The target is a LytTR family transcriptional regulator from Eubacteriales.

Target sequence, possibly one domain of the protein: MKLRIEKGTEYTETEIIIHCLEVDERLNSLIAQIRMYDLTIPVKKEGRNYVLSTDSLYYFESVEEKTFAYQKAEVYECSLRLYELEERLAGTAFTRVGKACVLNTAVVEGVRPMLGGRLEALLENGERIVVSRHYVPAFKMKFGLGEREDV

Starting binder, a nanobody, numbered sequentially along the chain as shown: QVQLQESGGGLVMTGGSLRLSCAVSGRTSSINAVAWFRQAPGKEREFVSGMKWRGGIKYSADSVKDRFTISRDKTKNTVYLQMNSLKPEDTAVYYCAALDVTVANVDDWEDSMDYWGQGTQVTVSS

Computed backbone of the complex, before any changes:
Amino acid sequence: MKLRIEKGTEYTETEIIIHCLEVDERLNSLIAQIRMYDLTIPVKKEGRNYVLSTDSLYYFESVEEKTFAYQKAEVYECSLRLYELEERLAGTAFTRVGKACVLNTAVVEGVRPMLGGRLEALLENGERIVVSRHYVPAFKMKFGLGEREDV
Amino acid sequence: QVQLQESGGGLVMTGGSLRLSCAVSGRTSSINAVAWFRQAPGKEREFVSGMKWRGGIKYSADSVKDRFTISRDKTKNTVYLQMNSLKPEDTAVYYCAALDVTVANVDDWEDSMDYWGQGTQVTVSS
């Protein structure tokens, strides 16, 4: 395997290009590791910096121009805005559920209807989150692809 | 299954201070946020200040941002609203309310509150 790295100020984004005859199992494993590198979120708590796996995150919330990342019990500050998080988490189980909330549908145990076309999502830690009417269609698409389908 | 009781209202002169209390009892482990609303006679009820249970994240309406402070005593399950530099325009019934769900847009909090207190009168005289 030959590795070439080209550096320059013209590169505004890191790009990985794999030239290969076929994608075998060894190359698949490497690609999976590369993808997991982009599945972490930098956060801060009590003056410490952390890099959290998206699998451990329940949701993000924006409050007065600050973003907070929620795990099962812990809350961290995140420097990324919700729109940046949506971009990074595209193709994952995360989806916007309100103007100020991006939820990991993989941690949703069940849902029930609420007034006004909204949904209540019950999370694995017992927390309940409102899915606003505008976001219900997209939420249902992601939740319906999970293991728990209560509709 | 959650009960809210406000206290601390009363009559105060312009420029004075009051501290409202909201005692939260019952199944407090389900509470996600507590907020204060107020309603003056003949006006719509409006959001004043609120606090997320996890992380202690605070919200305030622009009209009170520099004068009112929300806080929590975790050992007593009580939320406070410290009101300083009071004006006649602050005269209203103040209500404590609680969410047992997460609603990120604060503009939707009033319609989403699961529990409401009975209200306490605050009167600011000239």

Every structure and every effect described here is computed, read from a structure prediction model's view of the interface, and none has been confirmed by experiment.

## Mutant 1: G55→P/I57→V

The starting design is the first running best. What happens when its CDR2 takes the double substitution G55→P/I57→V?

The modelled interface deteriorates, and the running best stays as it is. In that design, the binder's I57 sits against the target's V63 and F68, a greasy patch, while G55 only grazes V75. The model commits to no pose for the mutant, so its new contacts are unknown. Valine is smaller than isoleucine and may fill the patch less well, but proline arrives at the same time and could share the blame.

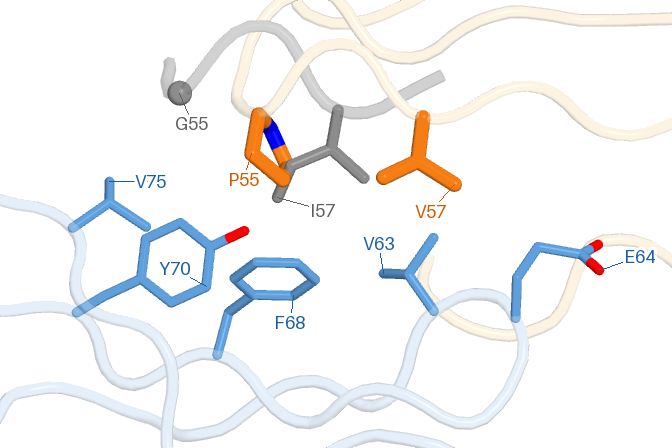
Close-up of G55→P/I57→V, with the old side chains gray, the new ones orange and the target's V63, E64, F68, Y70 and V75 blue. The close-ups each come from a single predicted structure, whose polar contacts are dashed; the discussion ignores those that don't recur across predictions.

## Mutant 2: Y59→W/S112→P

How does the running best respond to Y59→W in CDR2 together with S112→P in CDR3?

This is a predicted loss, and neither substitution is kept. The binder's Y59 rests on the target's V63, and its S112 hydrogen-bonds to R118. No reliable pose emerges for the mutant. Proline's side chain cannot hydrogen-bond as serine's can, which may cost the link to R118; the effect of the larger tryptophan cannot be separated from it.

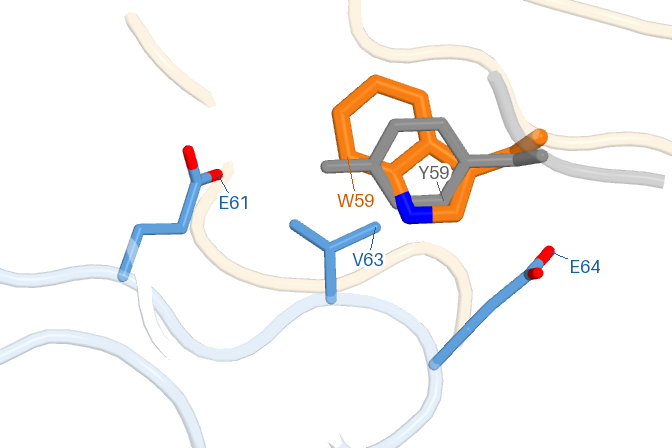
Close-up of Y59→W, with the target's E61, V63 and E64 drawn.

## Mutant 3: R54→I

The binder's R54, in CDR2, is one of its busiest residues. What does R54→I do?

Almost nothing: the substitution is predicted to be harmless, and the running best is unchanged. Yet the contacts change a good deal. Arginine lies on the target's Y70, hydrogen-bonds to the backbone of Q71, K72 and A73, and forms a salt bridge with E127. Isoleucine gives all that up and nestles against A73, E74 and V75 instead. Perhaps the new nonpolar contact repays the lost polar ones.

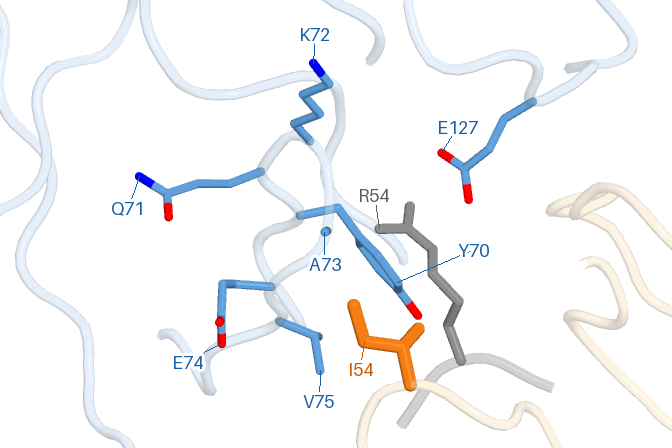
Close-up of R54→I, with the target's Y70, Q71, K72, A73, E74, V75 and E127 drawn.

## Mutant 4: K52→H/R54→N

What if two basic CDR2 residues change together, as K52→H/R54→N?

Computed binding goes down sharply, and the running best stands. Before the change, the binder's K52 pairs with the target's E61, and R54 makes the contacts described above. Afterwards the model settles on no trustworthy arrangement. Histidine carries positive charge less dependably than lysine, which may weaken the attraction to E61. Because R54→I alone is nearly neutral, losing the charge at 54 is not an obvious culprit, though asparagine was never tried by itself.

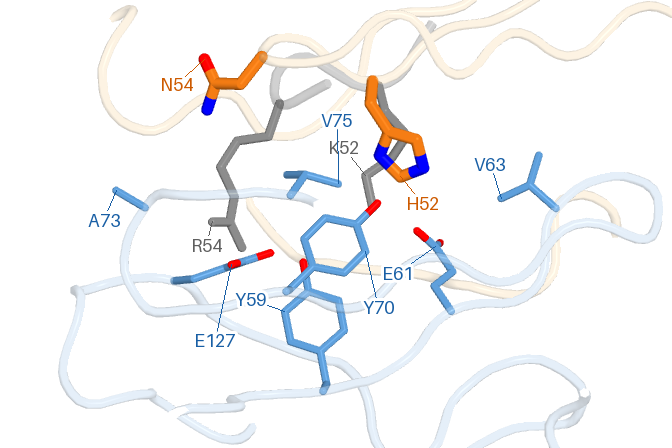
Close-up of K52→H/R54→N, the mutant laid onto the earlier design's pose, with the target's Y59, E61, V63, Y70, A73, V75 and E127 drawn.

## Mutant 5: V103→A/A104→P

Now to the middle of CDR3. How does V103→A/A104→P fare?

It is expected to hurt, so the running best is retained. The binder's V103 touches the target's V130, and A104 fits against E61, A100 and C101. The mutant's pose is too uncertain to read. Alanine offers less nonpolar surface to V130 than valine does, a plausible part of the cost, but the proline beside it may matter as much.

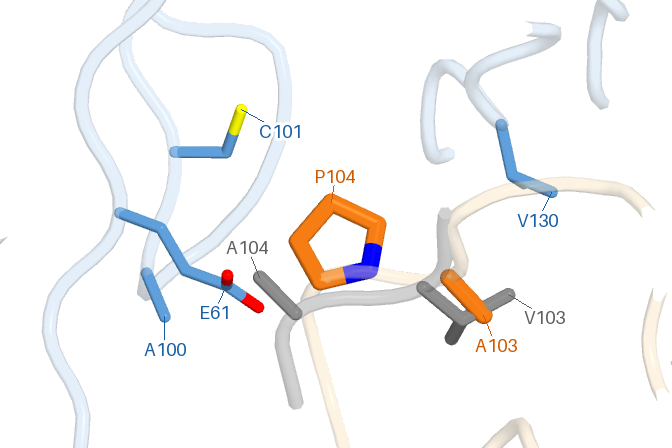
Close-up of V103→A/A104→P, with the target's E61, A100, C101 and V130 drawn.

## Mutant 6: V101→Y

Can a large aromatic residue replace the valine near the start of CDR3, as V101→Y?

It can, with little predicted effect either way, and the running best is not replaced. Valine touches the target's E120, R128 and V130; tyrosine keeps only R128. Elsewhere the binder's D100 loses its salt bridge with R128, while its D108 gains one with R118 and a contact with V130. These exchanges may roughly cancel.

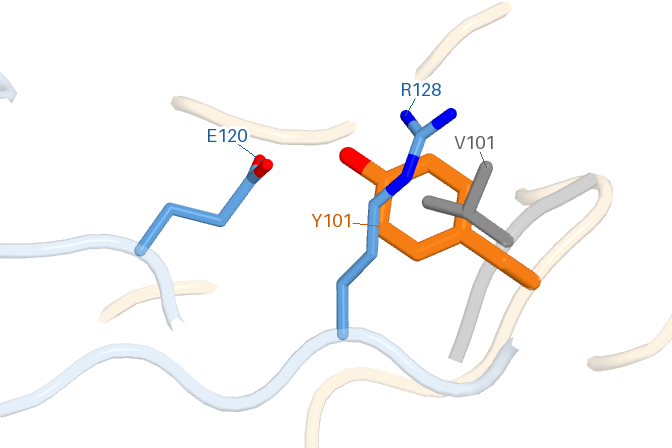
Close-up of V101→Y, the old binder laid onto the new pose, with the target's E120 and R128 drawn.

## Mutant 7: I57→Y/N105→R

What follows when I57→Y in CDR2 is paired with N105→R in CDR3?

The modelled interface deteriorates badly, and the mutant is set aside. I57 covers the target's V63 and F68, and N105 lies at the edge of K99. No dependable pose replaces this picture. Arginine next to K99 puts two positive charges close together, which could repel. Tyrosine's bulk and polar hydroxyl may also suit the nonpolar patch poorly, and the pair does not say which matters more.

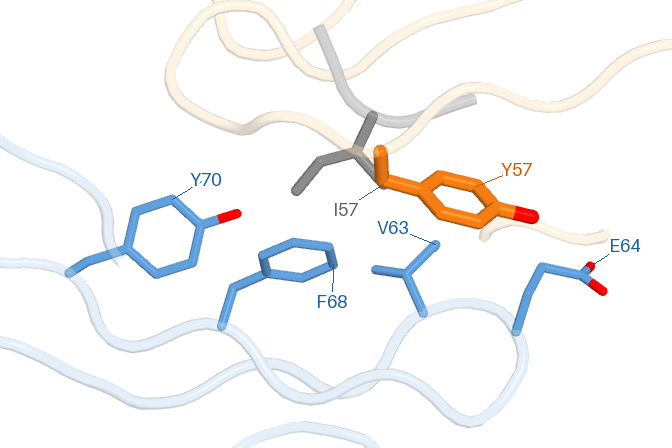
Close-up of I57→Y, with the target's V63, E64, F68 and Y70 drawn.

## Mutant 8: I57→E/A104→M

What does I57→E/A104→M do to the running best?

A large predicted loss results, and nothing carries forward. Glutamate would place a negative charge where I57 meets the nonpolar V63 and F68 of the target, a likely mismatch. Methionine is also much larger than the alanine that sits by E61, A100 and C101. With no firm pose and two simultaneous changes, the damage cannot be divided between them.

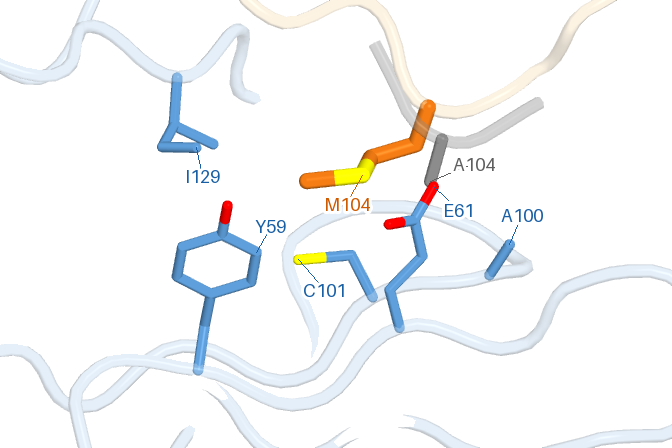
Close-up of A104→M, with the target's Y59, E61, A100, C101 and I129 drawn.

## Mutant 9: N32→G/I57→T

CDR1 enters here through N32→G, alongside I57→T in CDR2. Does the pair help?

No, it is predicted to be harmful, and the running best remains. The binder's N32 hydrogen-bonds to the target's E127, and glycine has no side chain with which to do so. Threonine is smaller and more polar than the isoleucine it replaces against V63 and F68. Either change could contribute, and the model gives no clear pose to decide between them.

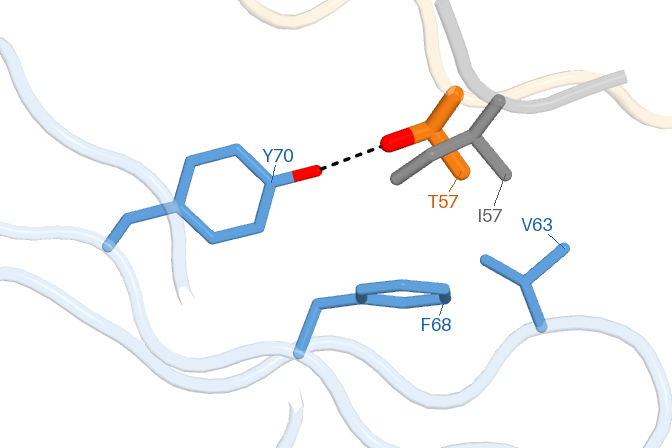
Close-up of I57→T, with the target's V63, F68 and Y70 drawn.

## Mutant 10: L99→I

L99, at the start of CDR3, has no steady contact with the target. Does L99→I change anything?

It is predicted to be helpful, and the mutant becomes the new running best, carrying I99. The contacts do not explain why. Isoleucine touches the target no more than leucine did, and the binder's V101 even loses its contact with V130. An effect within the binder itself is possible, but nothing here shows one.

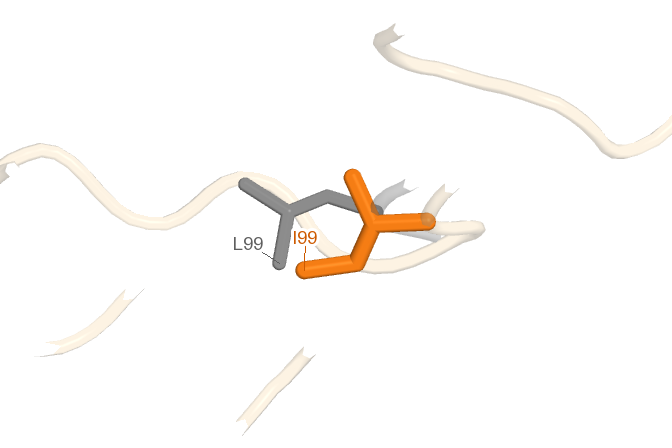
Close-up of L99→I, with no target residue close enough to be drawn.

## Mutant 11: D100→G/T102→I

How does the new running best take D100→G/T102→I in CDR3?

Computed binding goes down, and the substitutions are dropped. Glycine keeps the backbone hydrogen bond to the target's R128 but loses aspartate's salt bridge with it. At 102, threonine's hydrogen bond to E127 disappears; isoleucine keeps the backbone pairing with R128 and V130 and adds contact with Y59 and R128. The lost polar links are a reasonable suspect, though this pair cannot rank them.

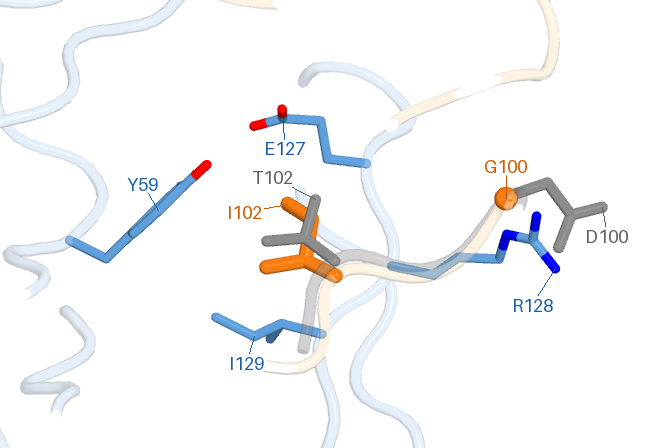
Close-up of D100→G/T102→I, with the target's Y59, E127, R128 and I129 drawn.

## Mutant 12: T102→I

What if T102→I is made alone, with D100 left in place?

The substitution is still expected to hurt, so T102 stays in the running best. Isoleucine again covers more of the target, touching Y59, E127, R128 and I129, but cannot make threonine's hydrogen bond to E127. That missing bond probably outweighs the added nonpolar contact. The binder's K52 also loses a hydrogen bond to Y70.

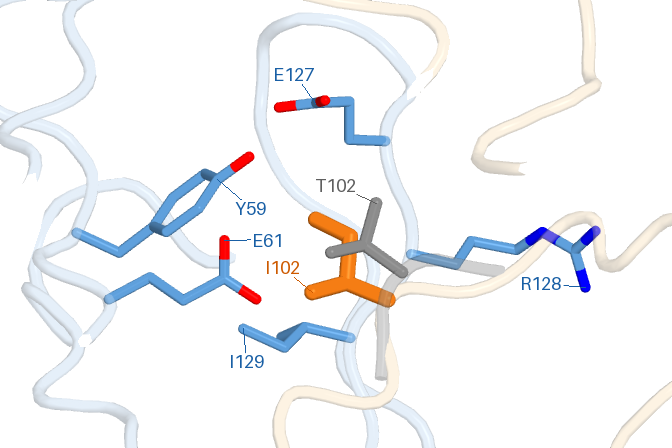
Close-up of T102→I, with the target's Y59, E61, E127, R128 and I129 drawn.

## Mutant 13: K52→R/A104→T

What does K52→R in CDR2 do when joined by A104→T in CDR3?

The modelled interface improves, and both substitutions enter the running best. Lysine already pairs with the target's E61 and meets Y70. Arginine keeps those contacts and adds a salt bridge with E127 and a hydrogen bond to Y59. T104 touches E61 and C101, letting go of A100. Arginine's ability to engage two acidic residues probably helps, but the share owed to threonine is unknown.

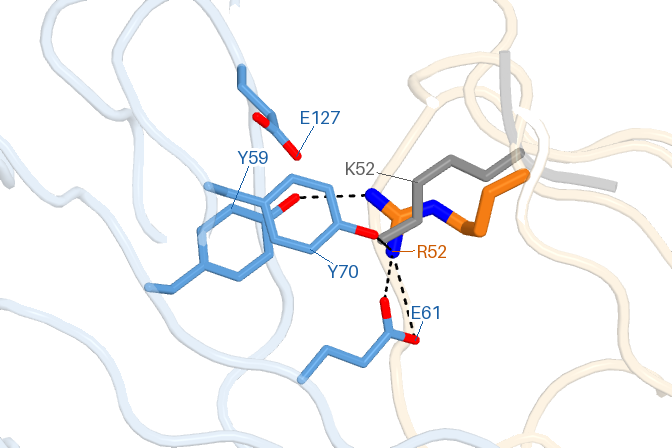
Close-up of K52→R, with the target's Y59, E61, Y70 and E127 drawn.

## Mutant 14: D111→E/S112→L

Near the end of CDR3, how does the running best respond to D111→E/S112→L?

There is a further predicted gain, and E111 and L112 are carried forward. D111 had no steady contact and S112 only brushed the target's R118. Now E111 forms a salt bridge with R118 and L112 lies against it, while the binder's D108 pairs with it too. Glutamate's longer side chain may reach where aspartate's did not. The two substitutions were not tested apart.

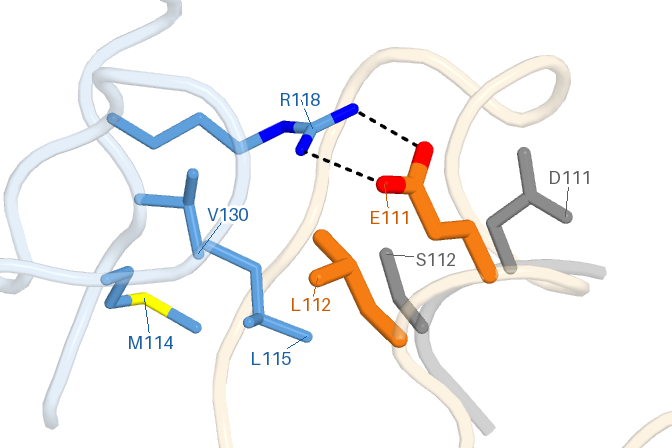
Close-up of D111→E/S112→L, with the target's M114, L115, R118 and V130 drawn.

## Mutant 15: R54→K

Position 54 tolerated isoleucine earlier. What about R54→K?

This too makes next to no predicted difference, and R54 is kept. Lysine preserves the salt bridge with the target's E127, the hydrogen bonds to the backbone of Q71 and K72, and the contact with Y70, then adds A73 and V75. Keeping the positive charge probably keeps most of the interaction.

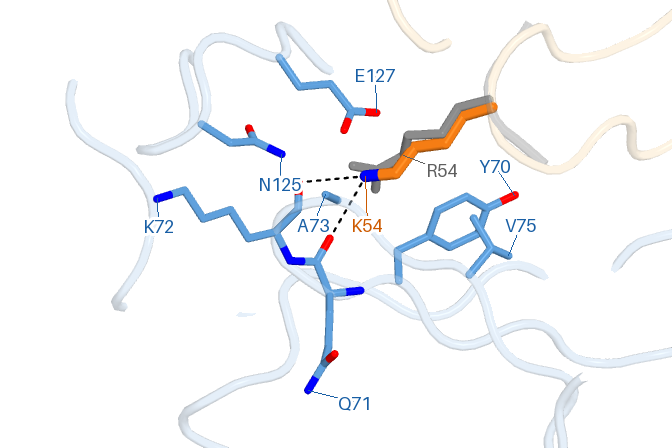
Close-up of R54→K, with the target's Y70, Q71, K72, A73, V75, N125 and E127 drawn.

## Mutant 16: K58→R/T104→A

What happens when T104→A restores the original alanine, with K58→R added in CDR2?

A predicted loss follows, and the running best keeps K58 and T104. The contacts do not account for it. R58 grazes the target's V63 and E64 just as K58 did, A104 regains A100 while keeping E61 and C101, and the binder's D100 even gains a salt bridge with R128. Which substitution is responsible stays open.

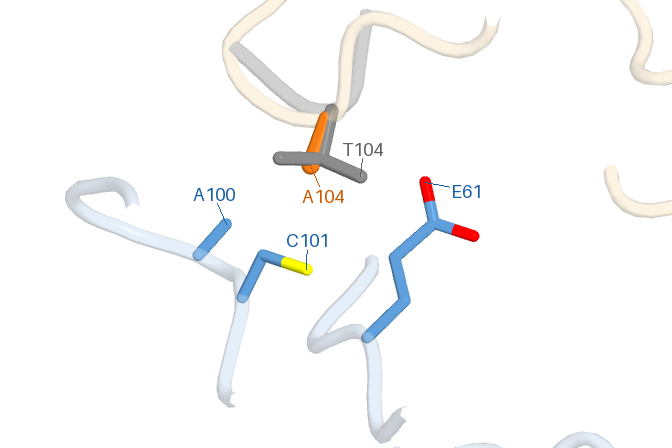
Close-up of T104→A, with the target's E61, A100 and C101 drawn.

## Mutant 17: T104→R/N105→A

Does the middle of CDR3 accept T104→R/N105→A?

It is predicted to be very harmful, and the running best is untouched. T104 sits against the target's E61 and C101, and N105 skims K99. No credible pose is found for the mutant. Arginine is far larger than threonine and may not fit this spot, although the loss of asparagine next door could also contribute.

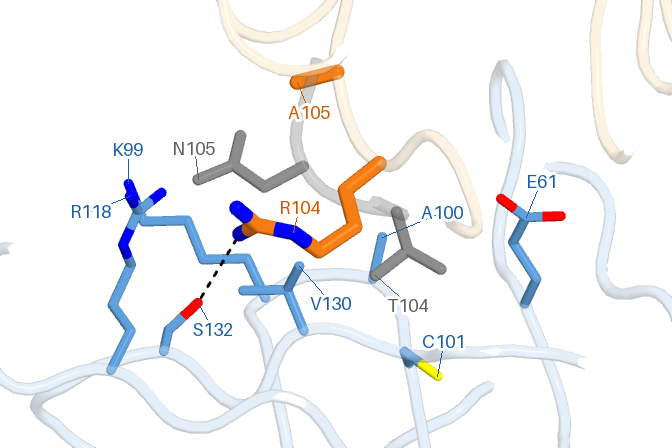
Close-up of T104→R/N105→A, with the target's E61, K99, A100, C101, R118, V130 and S132 drawn.

## The overall best

The best design is the one reached with D111→E/S112→L. It also carries L99→I and K52→R/A104→T, and its computed binding is far better than the starting design's.

Final binder sequence: QVQLQESGGGLVMTGGSLRLSCAVSGRTSSINAVAWFRQAPGKEREFVSGMRWRGGIKYSADSVKDRFTISRDKTKNTVYLQMNSLKPEDTAVYYCAAIDVTVTNVDDWEELMDYWGQGTQVTVSS

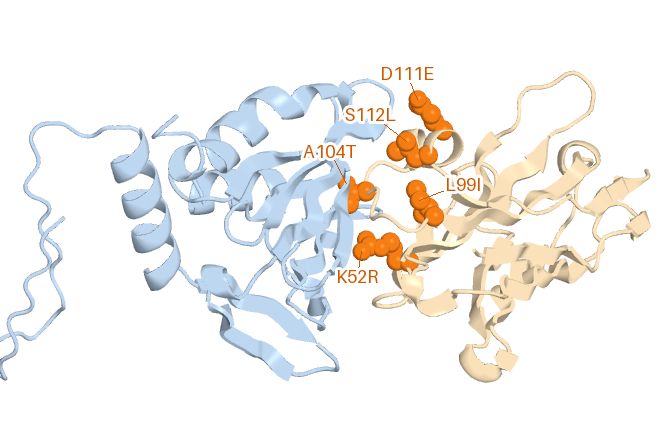
The whole final complex, with the target pale blue, the binder pale orange and the side chains that differ from the start shown as orange spheres.

## What this target wants from a binder

The predictions favor a positive CDR2 facing the target's acidic E61 and E127. Arginine at 52 looks best, though it arrived with A104→T. Position 54 is more forgiving: arginine, lysine and isoleucine come out about equal.

At 57, keep isoleucine against V63 and F68. Valine, tyrosine, glutamate and threonine all appear in losing mutants, though always with a partner. Y59 also touches V63, and its one replacement, tryptophan, lost in a pair.

In CDR3, keep threonine at 102, where a side chain that hydrogen-bonds to E127 is favored over a purely nonpolar one; this is the clearest single-substitution lesson. Valine at 101 can give way to tyrosine at little cost. At 104, a small side chain seems wise: threonine is in a winning pair, while methionine, arginine and proline are in losing ones. Avoid adding positive charge at 105, near K99.

Toward the end of CDR3, R118 favors acidic partners such as D108 and E111, with leucine at 112 beside them. Isoleucine at 99 is also favored, for reasons the contacts leave unexplained.